The target was a VOC family protein from Paracoccaceae bacterium.

Target sequence: MTENFKPQPGQICWNELNASDLEAAKKFYSEVMGWTSQDMPDYQYTLFLNDGVPVAGYMDIAFIADGDQIPPNWFVYLTVANMDEALAKVNSNGGAVMKEPFHVDNMGTIAIVVDAAKAVVGLVEPD

Starting nanobody, numbered sequentially along the chain: QVQLQESGGGLVQPGGSLRLSCAASGTRYGLYFMGWYRQAPGKERELVASIFPFRGNIYAESVEGRFTISRDNVKNTLYLQMNSLKPEDTAMYYCRDLVTESWGQGTQVTVSS

The two are predicted to dock like this:
């Protein structure tokens, strides 16, 4: 339980709140979940922690393309074993690729897709 | 409690290369929130490079293109590859866990002819 970033295919490996009121979010999740927070200003990001362990991130929705046109949302990253195979299945199962695969050094290959239910989700093939 | 131990520093000529290592133990979430900092005599510690999940790596402007941060979660080790070293890179280099804000003891890098 001490390694939140041991992603296995089929699991969520990370999640982020995209919203426009950080202080309200901090207060809400502190009261509801007992989370604490740690600002990471160099990344324009805030971590939410449970018992000192990072469990989620917060990103100002203004930093997302077209962020003024989407509601606040929780965004997840799902782990896949092989990106090419996953994207082929996305395309053949009523989804679409929104952002083609890109590499994040020291993390893996990421793509952004829209699923068949029209939800936006991240896919990650770990390095 | 996270414990961090740096190694790989030393004396090198301008234009040379070094690879710093930071052995980590006691982390509860792996080496996903890590940084290298340095402190030259008479100056404050400054960020050199950091890793952050899904946000990518950050490098100080003065080292961009010359230094590369990386990690090996199997060996539980953070690295800083330093190429094209300059005298102004002379400093004590520190590994840091960005979440716990823990520091290592440092390793000296000296760039001089």
């Amino acid at each position: 339980m001490t390694e939140n970033f041991k992603p296995q295919p089929g699991q969520i490996c990370w999640n982020e709140l995209n919203a426009s009121d950080l202080e309200a979010a901090k207060k809400f999740y502190s009261e509801v979940m007992g989370w604490t927070s740690q600002d990471m200003p160099d990344y324009q990001y805030t971590l939410f922690l449970n018992d000192g362990v990072p469990v989620a991130g917060y990103m100002d929705i203004a930093f997302i393309a077209d962020g003024d046109q989407i509601p606040p949302n929780w965004f997840v990253y799902l782990t896949v074993a092989n990106m090419d195979e996953a994207l082929a299945k996305v395309n053949s199962n009523g989804g679409a690729v929104m952002k083609e695969p890109f590499h994040v050094d020291n993390m893996g290959t990421i793509a952004i897709v829209v699923d068949a239910a029209k939800a936006v989700v991240g896919l990650v093939e770990p390095d | 409690q996270v414990q961090l131990q740096e190694s790989g520093g030393g004396l090198v000529q301008p234009g040379g290369s070094l690879r710093l290592s930071c052995a980590a133990s006691g982390t509860r979430y792996g080496l996903y929130f890590m940084g290298w900092y340095r402190q030259a005599p008479g100056k404050e510690r400054e960020l050199v490079a950091s890793i952050f999940p899904f946000r990518g790596n950050i490098y100080a402007e003065s080292v961009e293109g010359r230094f590369t941060i990386s990690r090996d979660n199997v060996k539980n080790t953070l690295y800083l590859q330093m190429n094209s070293l300059k005298p102004e890179d002379t400093a004590m280099y520190y590994c840091r866990d960005l979440v716990t804000e823990s520091w290592g003891q440092g390793t000296q890098v000296t760039v001089s002819s």

All structures and effects described here were computed rather than measured, each effect coming from a comparison of predicted interfaces.

The mutation R55->F, in CDR2 of the binder, came out far behind in the prediction. The arginine had formed a salt bridge with target E16 while lying against target Y43 and Y45, and the mutant could not be placed reliably on the target. Phenylalanine offers a surface for neighboring rings but neither charge nor hydrogen bonds, so this site probably needed the polar end of the arginine.

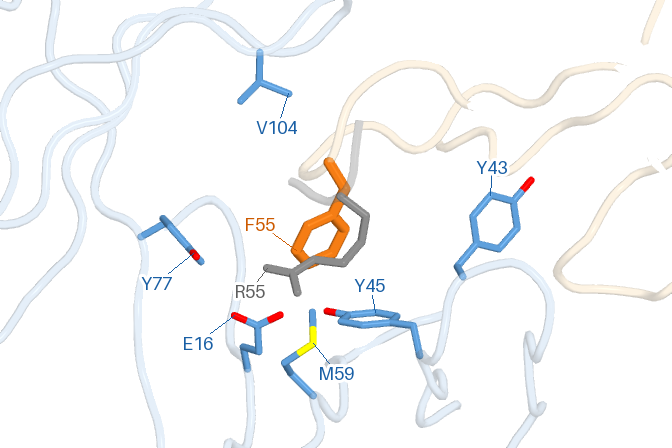
R55->F near target E16, Y43 and Y45, with the old side chain in gray, the new one in orange and target residues in blue. Dashes in these pictures mark polar contacts in a single prediction; the discussion ignores those that don't recur across predictions.

With P53->D, also in CDR2, predicted affinity decreased sharply. The proline had rested against target F5 and M107, and no dependable binding arrangement emerged for the aspartate. A likely reason is the cost of stripping water from a carboxylate between nonpolar side chains that offer it no partner.

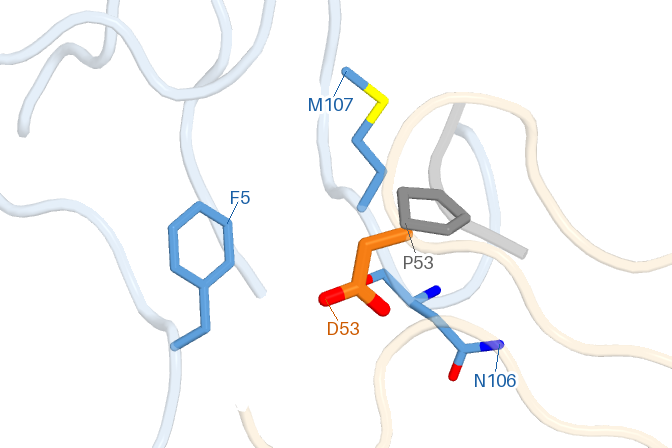
P53->D with target F5, N106 and M107.

F52->V left predicted affinity essentially unchanged. The CDR2 phenylalanine had touched target M40, Y43, Y45 and L47, whereas valine reached only M40 and Y43. Binder I51 gained a backbone hydrogen bond to target Y43 and binder L98 met target M40, while binder V99 lost its backbone bond to target Q38. The aromatic ring thus seemed dispensable, but the starting design remained the parent sequence.

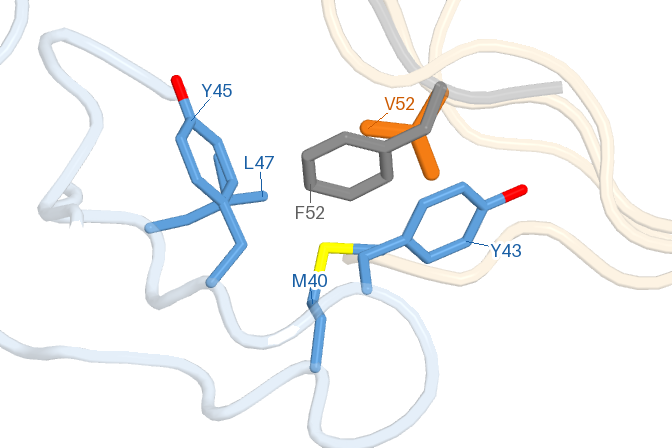
F52->V beside target M40, Y43, Y45 and L47.

The double mutant Y29->H + F52->Q was computed to be strongly unfavorable. Y29, in CDR1, had covered target V53 and P54, and F52 had occupied the patch around target M40. With smaller, more polar residues at both positions, the model found no convincing complex. Either mutation could have weakened a hydrophobic contact, and their effects could not be separated.

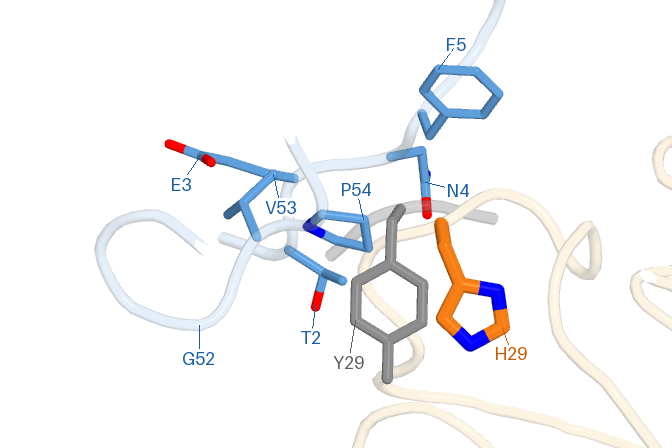
Y29->H near target F5, V53 and P54.

L98->G, in CDR3, produced a large decrease in predicted affinity. The leucine had hydrogen-bonded to target Q38 through its backbone, and the mutant's position on the target was uncertain. Glycine can make the same bond, so the contacts alone did not explain the result. Its flexibility may have left the short loop less well organized.

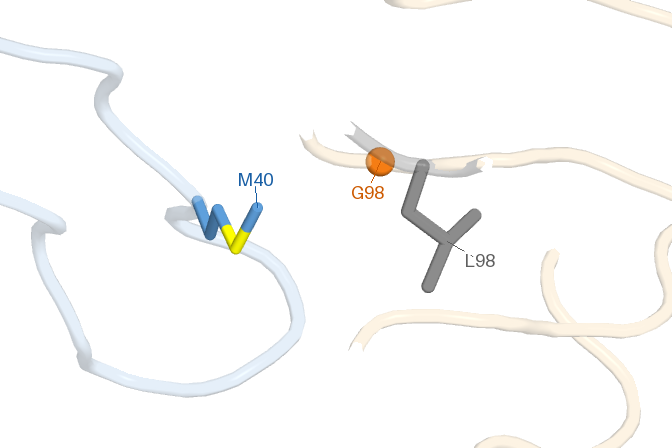
L98->G next to target M40.

For F54->R, the prediction put the mutant far behind the parent sequence. This CDR2 phenylalanine had sat in a pocket lined by target W14, Y77, M107, I110 and V124, and the arginine yielded no trustworthy complex. Such aromatic and aliphatic walls suit a neutral ring and would be expected to compensate poorly for burying a charge.

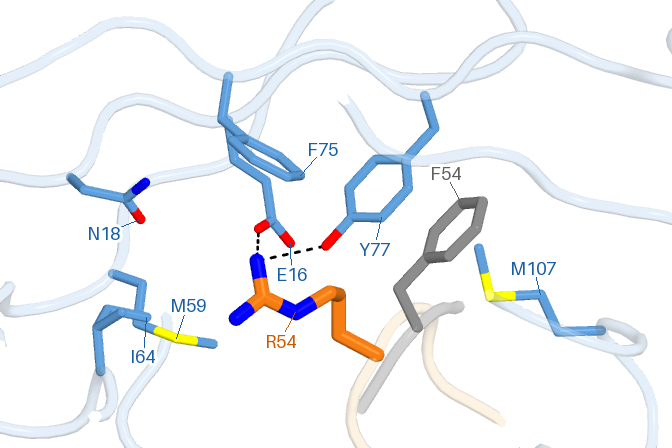
F54->R among target E16, M59, Y77 and M107.

F52->V + N57->S brought a large increase in predicted affinity. Valine again contacted target M40 and Y43. Farther along CDR2, asparagine had only grazed target D105 and N106, but serine hydrogen-bonded to both and fitted closely against D105. This came despite a few losses elsewhere, including the contact of binder Y32 with target M107. Since F52->V alone had been neutral, the gain probably came from the serine, whose short side chain suited this polar target loop. Both mutations entered the parent sequence.

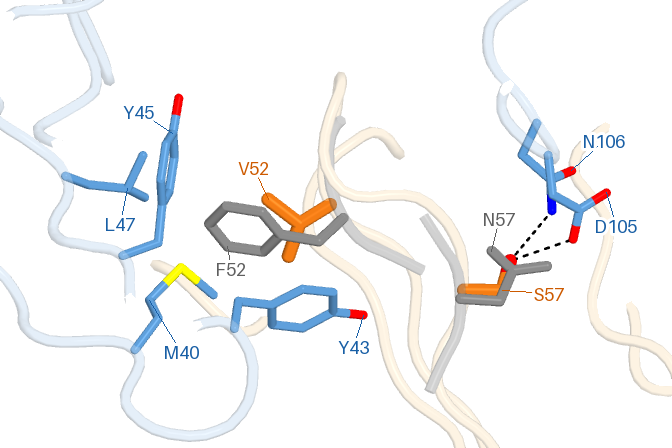
F52->V + N57->S with target M40, Y43, Y45, L47, D105 and N106.

R28->Y, in CDR1, was computed to be unfavorable. Arginine had made a salt bridge with target D51 and a hydrogen bond to that residue's backbone, besides touching target V53. Tyrosine kept only the V53 contact, suggesting that nonpolar contact could not replace the charge pairing at this acidic loop.

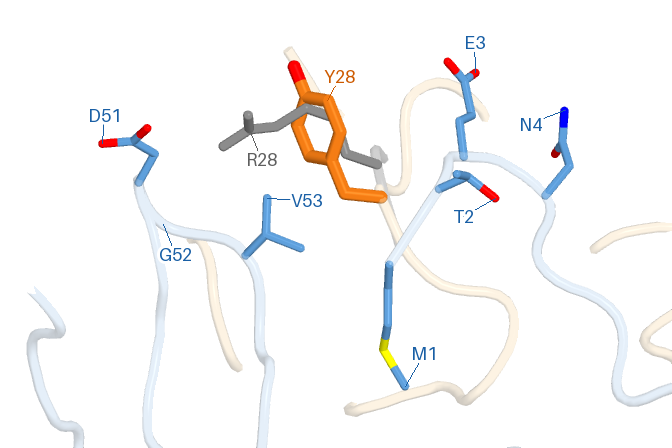
R28->Y near target D51, G52 and V53.

Predicted affinity fell steeply with R55->L. In the parent sequence, the arginine paired with target E16 and ran alongside target Y43, Y45 and M59, while the leucine mutant had no well-defined placement. Aliphatic and aromatic replacements had now fared alike, supporting the inference that hydrophobic bulk was insufficient here.

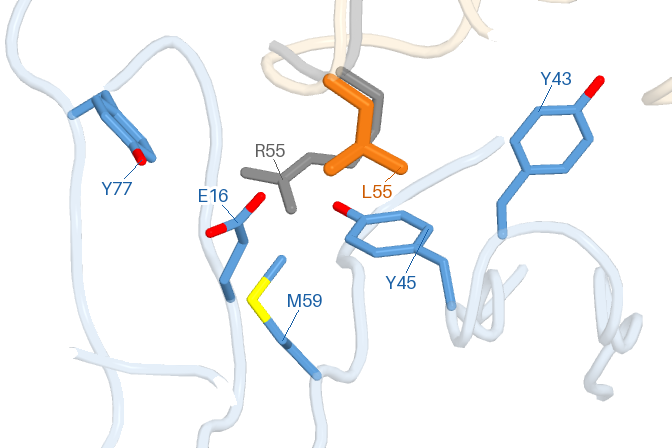
R55->L beside target E16, Y43, Y45 and M59.

The mutant P53->I came out ahead in the prediction. By this stage the proline only brushed target F5 and M107, whereas isoleucine reached target W14. Binder Y32 also regained its contact with target M107, although binder L98 lost its own with target M40. Taken with the aspartate result, this suggested that the site wanted a nonpolar side chain able to reach the tryptophan, and did not need proline's rigidity. I53 was carried forward.

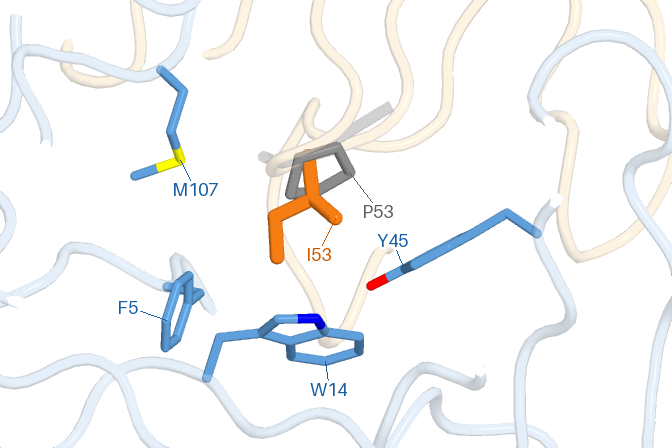
P53->I with target F5, W14, Y45 and M107.

T27->I + Y32->R, both in CDR1, decreased predicted affinity. Position 27 stayed at the fringe of the interface, near target T2. Y32 had lain against target F5, P7 and M107; arginine kept F5 and met target W14, while binder I53 lost its contact with that tryptophan. The arginine may have displaced a useful hydrophobic contact, but a contribution from T27->I could not be excluded.

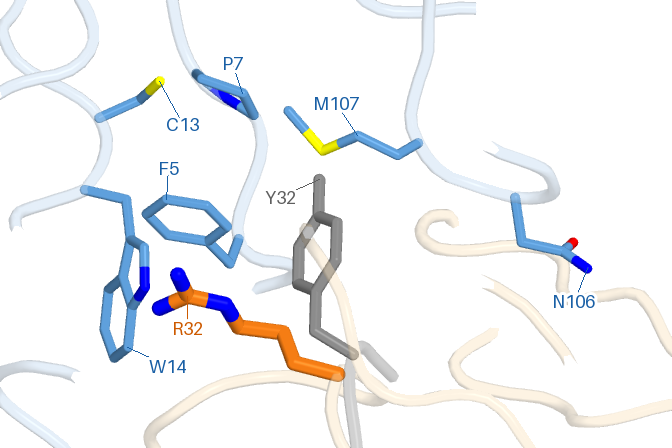
Y32->R near target F5, P7, W14 and M107.

F54->E was strongly unfavorable in the calculation. Glutamate hydrogen-bonded to target W14 and Y45 and still touched target Y77, but it gave up the ring's contacts with target C13, M107, I110 and V124. It also brought a negative charge close to target E16. The new hydrogen bonds apparently could not pay for the repulsion and lost hydrophobic contact, and charges of both signs had now fared badly in this pocket.

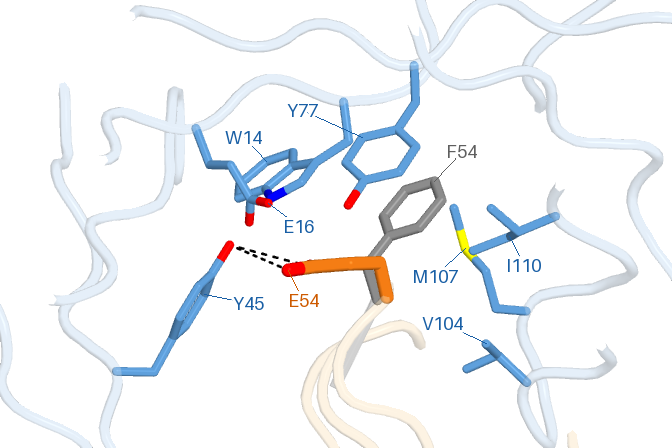
F54->E among target W14, E16, Y45, Y77, M107 and I110.

G56->A, in CDR2, came out about level with the parent sequence. Glycine had been in marginal contact with target Y43, V104 and D105, and alanine merely skimmed Y43. Neighboring binder S57 lost its hydrogen bond and close contact with target D105 at no evident cost, so that particular interaction may not have been essential. The glycine was retained.

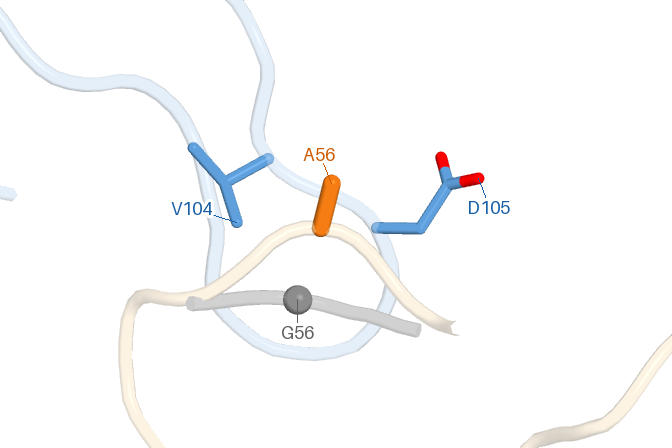
G56->A next to target V104 and D105.

With I51->M, predicted affinity increased. Both side chains at this CDR2 position leaned against target N106, but the methionine mutant added a hydrogen bond from its backbone to target Y43. An unbranched, flexible side chain may have let the main chain settle more favorably. The same bond had appeared with F52->V without a net gain, however, so it may not have been the whole explanation. M51 joined the parent sequence.

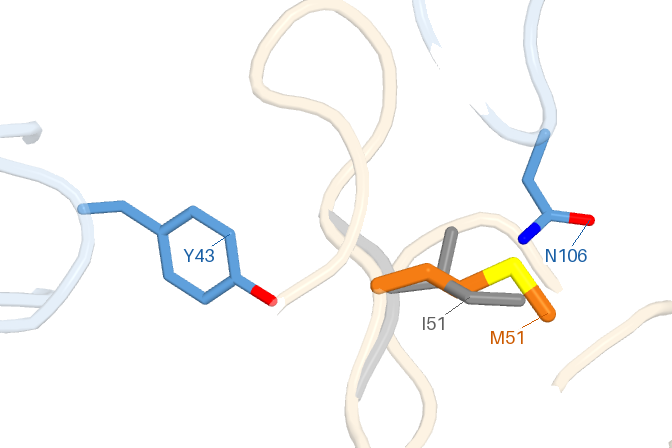
I51->M with target Y43 and N106.

S57->T came out far behind in the prediction. Threonine retained a hydroxyl group, yet it lost serine's hydrogen bonds to target D105 and N106 and made only glancing contact. The backbone bonds from binder framework residue I69 to target N106 and from binder L98 to target Q38 also disappeared, and some new nonpolar contacts did not compensate. As asparagine had also engaged this loop poorly, the site seemed to have room for little more than serine.

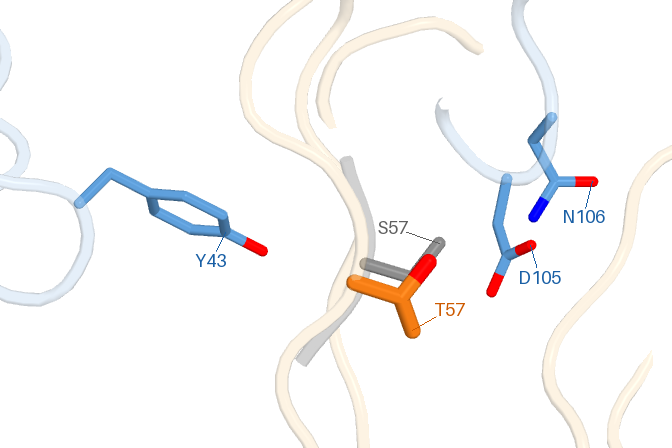
S57->T beside target Y43, D105 and N106.

The pair G30->A + L98->Y was computed to be highly unfavorable. In CDR1, alanine made firmer contact with target F5 than glycine had. In CDR3, tyrosine met target M40, but the backbones of both residue 98 and binder V99 lost their hydrogen bonds to target Q38, which bonded to binder E101 instead. A shift of CDR3 was a plausible cause, although neither mutation was tested alone.

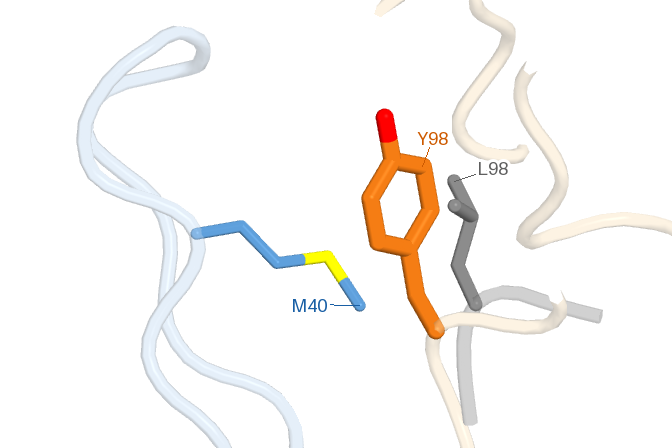
L98->Y near target M40.

Y32->N led to a decrease in predicted affinity. The tyrosine had hydrogen-bonded to the backbone of target F5 and touched target M107, whereas asparagine held no lasting contact. Other contacts were rearranged, with binder I53 moving from target W14 to M107 and binder L98 losing its bond to target Q38. Asparagine was probably too short to stand in for the ring and its hydroxyl. As in the mutant containing R32, replacing the tyrosine went together with separation of binder I53 from target W14.

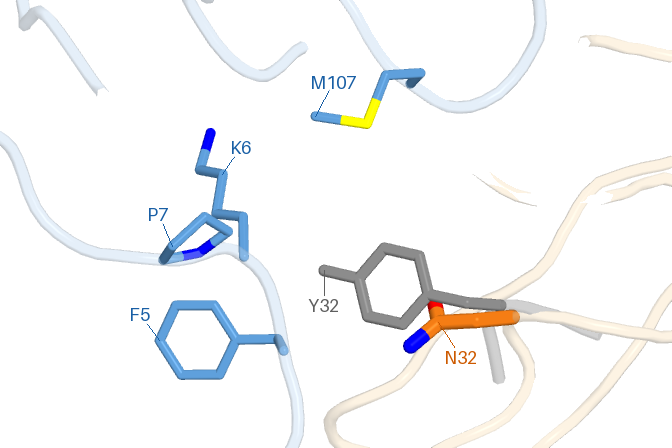
Y32->N with target F5, K6, P7 and M107.

V52->L made no appreciable difference to predicted affinity. Leucine contacted target M40, Y43 and Y45, just as valine did in the parent sequence. Phenylalanine, valine and leucine had all performed similarly, implying that this patch accepted nonpolar side chains of several sizes. Valine stayed in place.

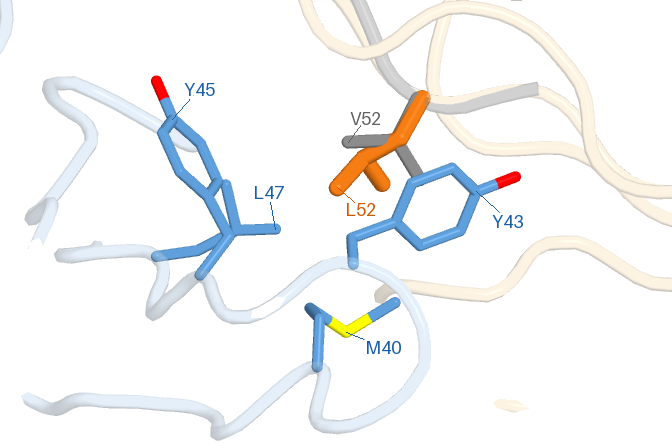
V52->L beside target M40, Y43, Y45 and L47.

The best design overall carried I51->M + F52->V + P53->I + N57->S, all in CDR2. It came out far ahead of the starting nanobody in the prediction, with a confidently modelled interface.

Final sequence: QVQLQESGGGLVQPGGSLRLSCAASGTRYGLYFMGWYRQAPGKERELVASMVIFRGSIYAESVEGRFTISRDNVKNTLYLQMNSLKPEDTAMYYCRDLVTESWGQGTQVTVSS

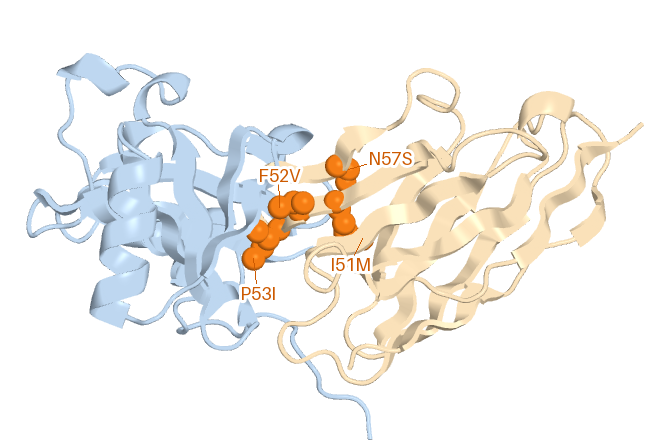
The whole final complex, with the target in pale blue, the binder in pale orange and the side chains that differ from the start as orange spheres.

Against this target, the predictions favored a binder with a hydrophobic CDR2 tip flanked by well-fitted polar groups. Binder F54 supplied a neutral ring for the pocket around target W14, Y77, M107, I110 and V124, and I53 added nonpolar contact with W14. Position 52 accepted several hydrophobic residues against target M40, Y43 and Y45, while position 51 did better with methionine than isoleucine. Serine was preferred at position 57, facing target D105 and N106. Arginine was preferred at 55, although in the final model it bonded to the backbone of target Y43 and no longer paired with target E16, so its value may have extended beyond the salt bridge.

Outside CDR2, the predictions favored binder R28 opposite target D51 and binder Y32 against target F5 and M107. They also favored keeping binder L98, whose backbone, with that of V99, bonded to target Q38. They disfavored charge of either sign at binder position 54, aspartate at 53, purely hydrophobic side chains at 55, glycine at 98, and even one extra methyl group at 57.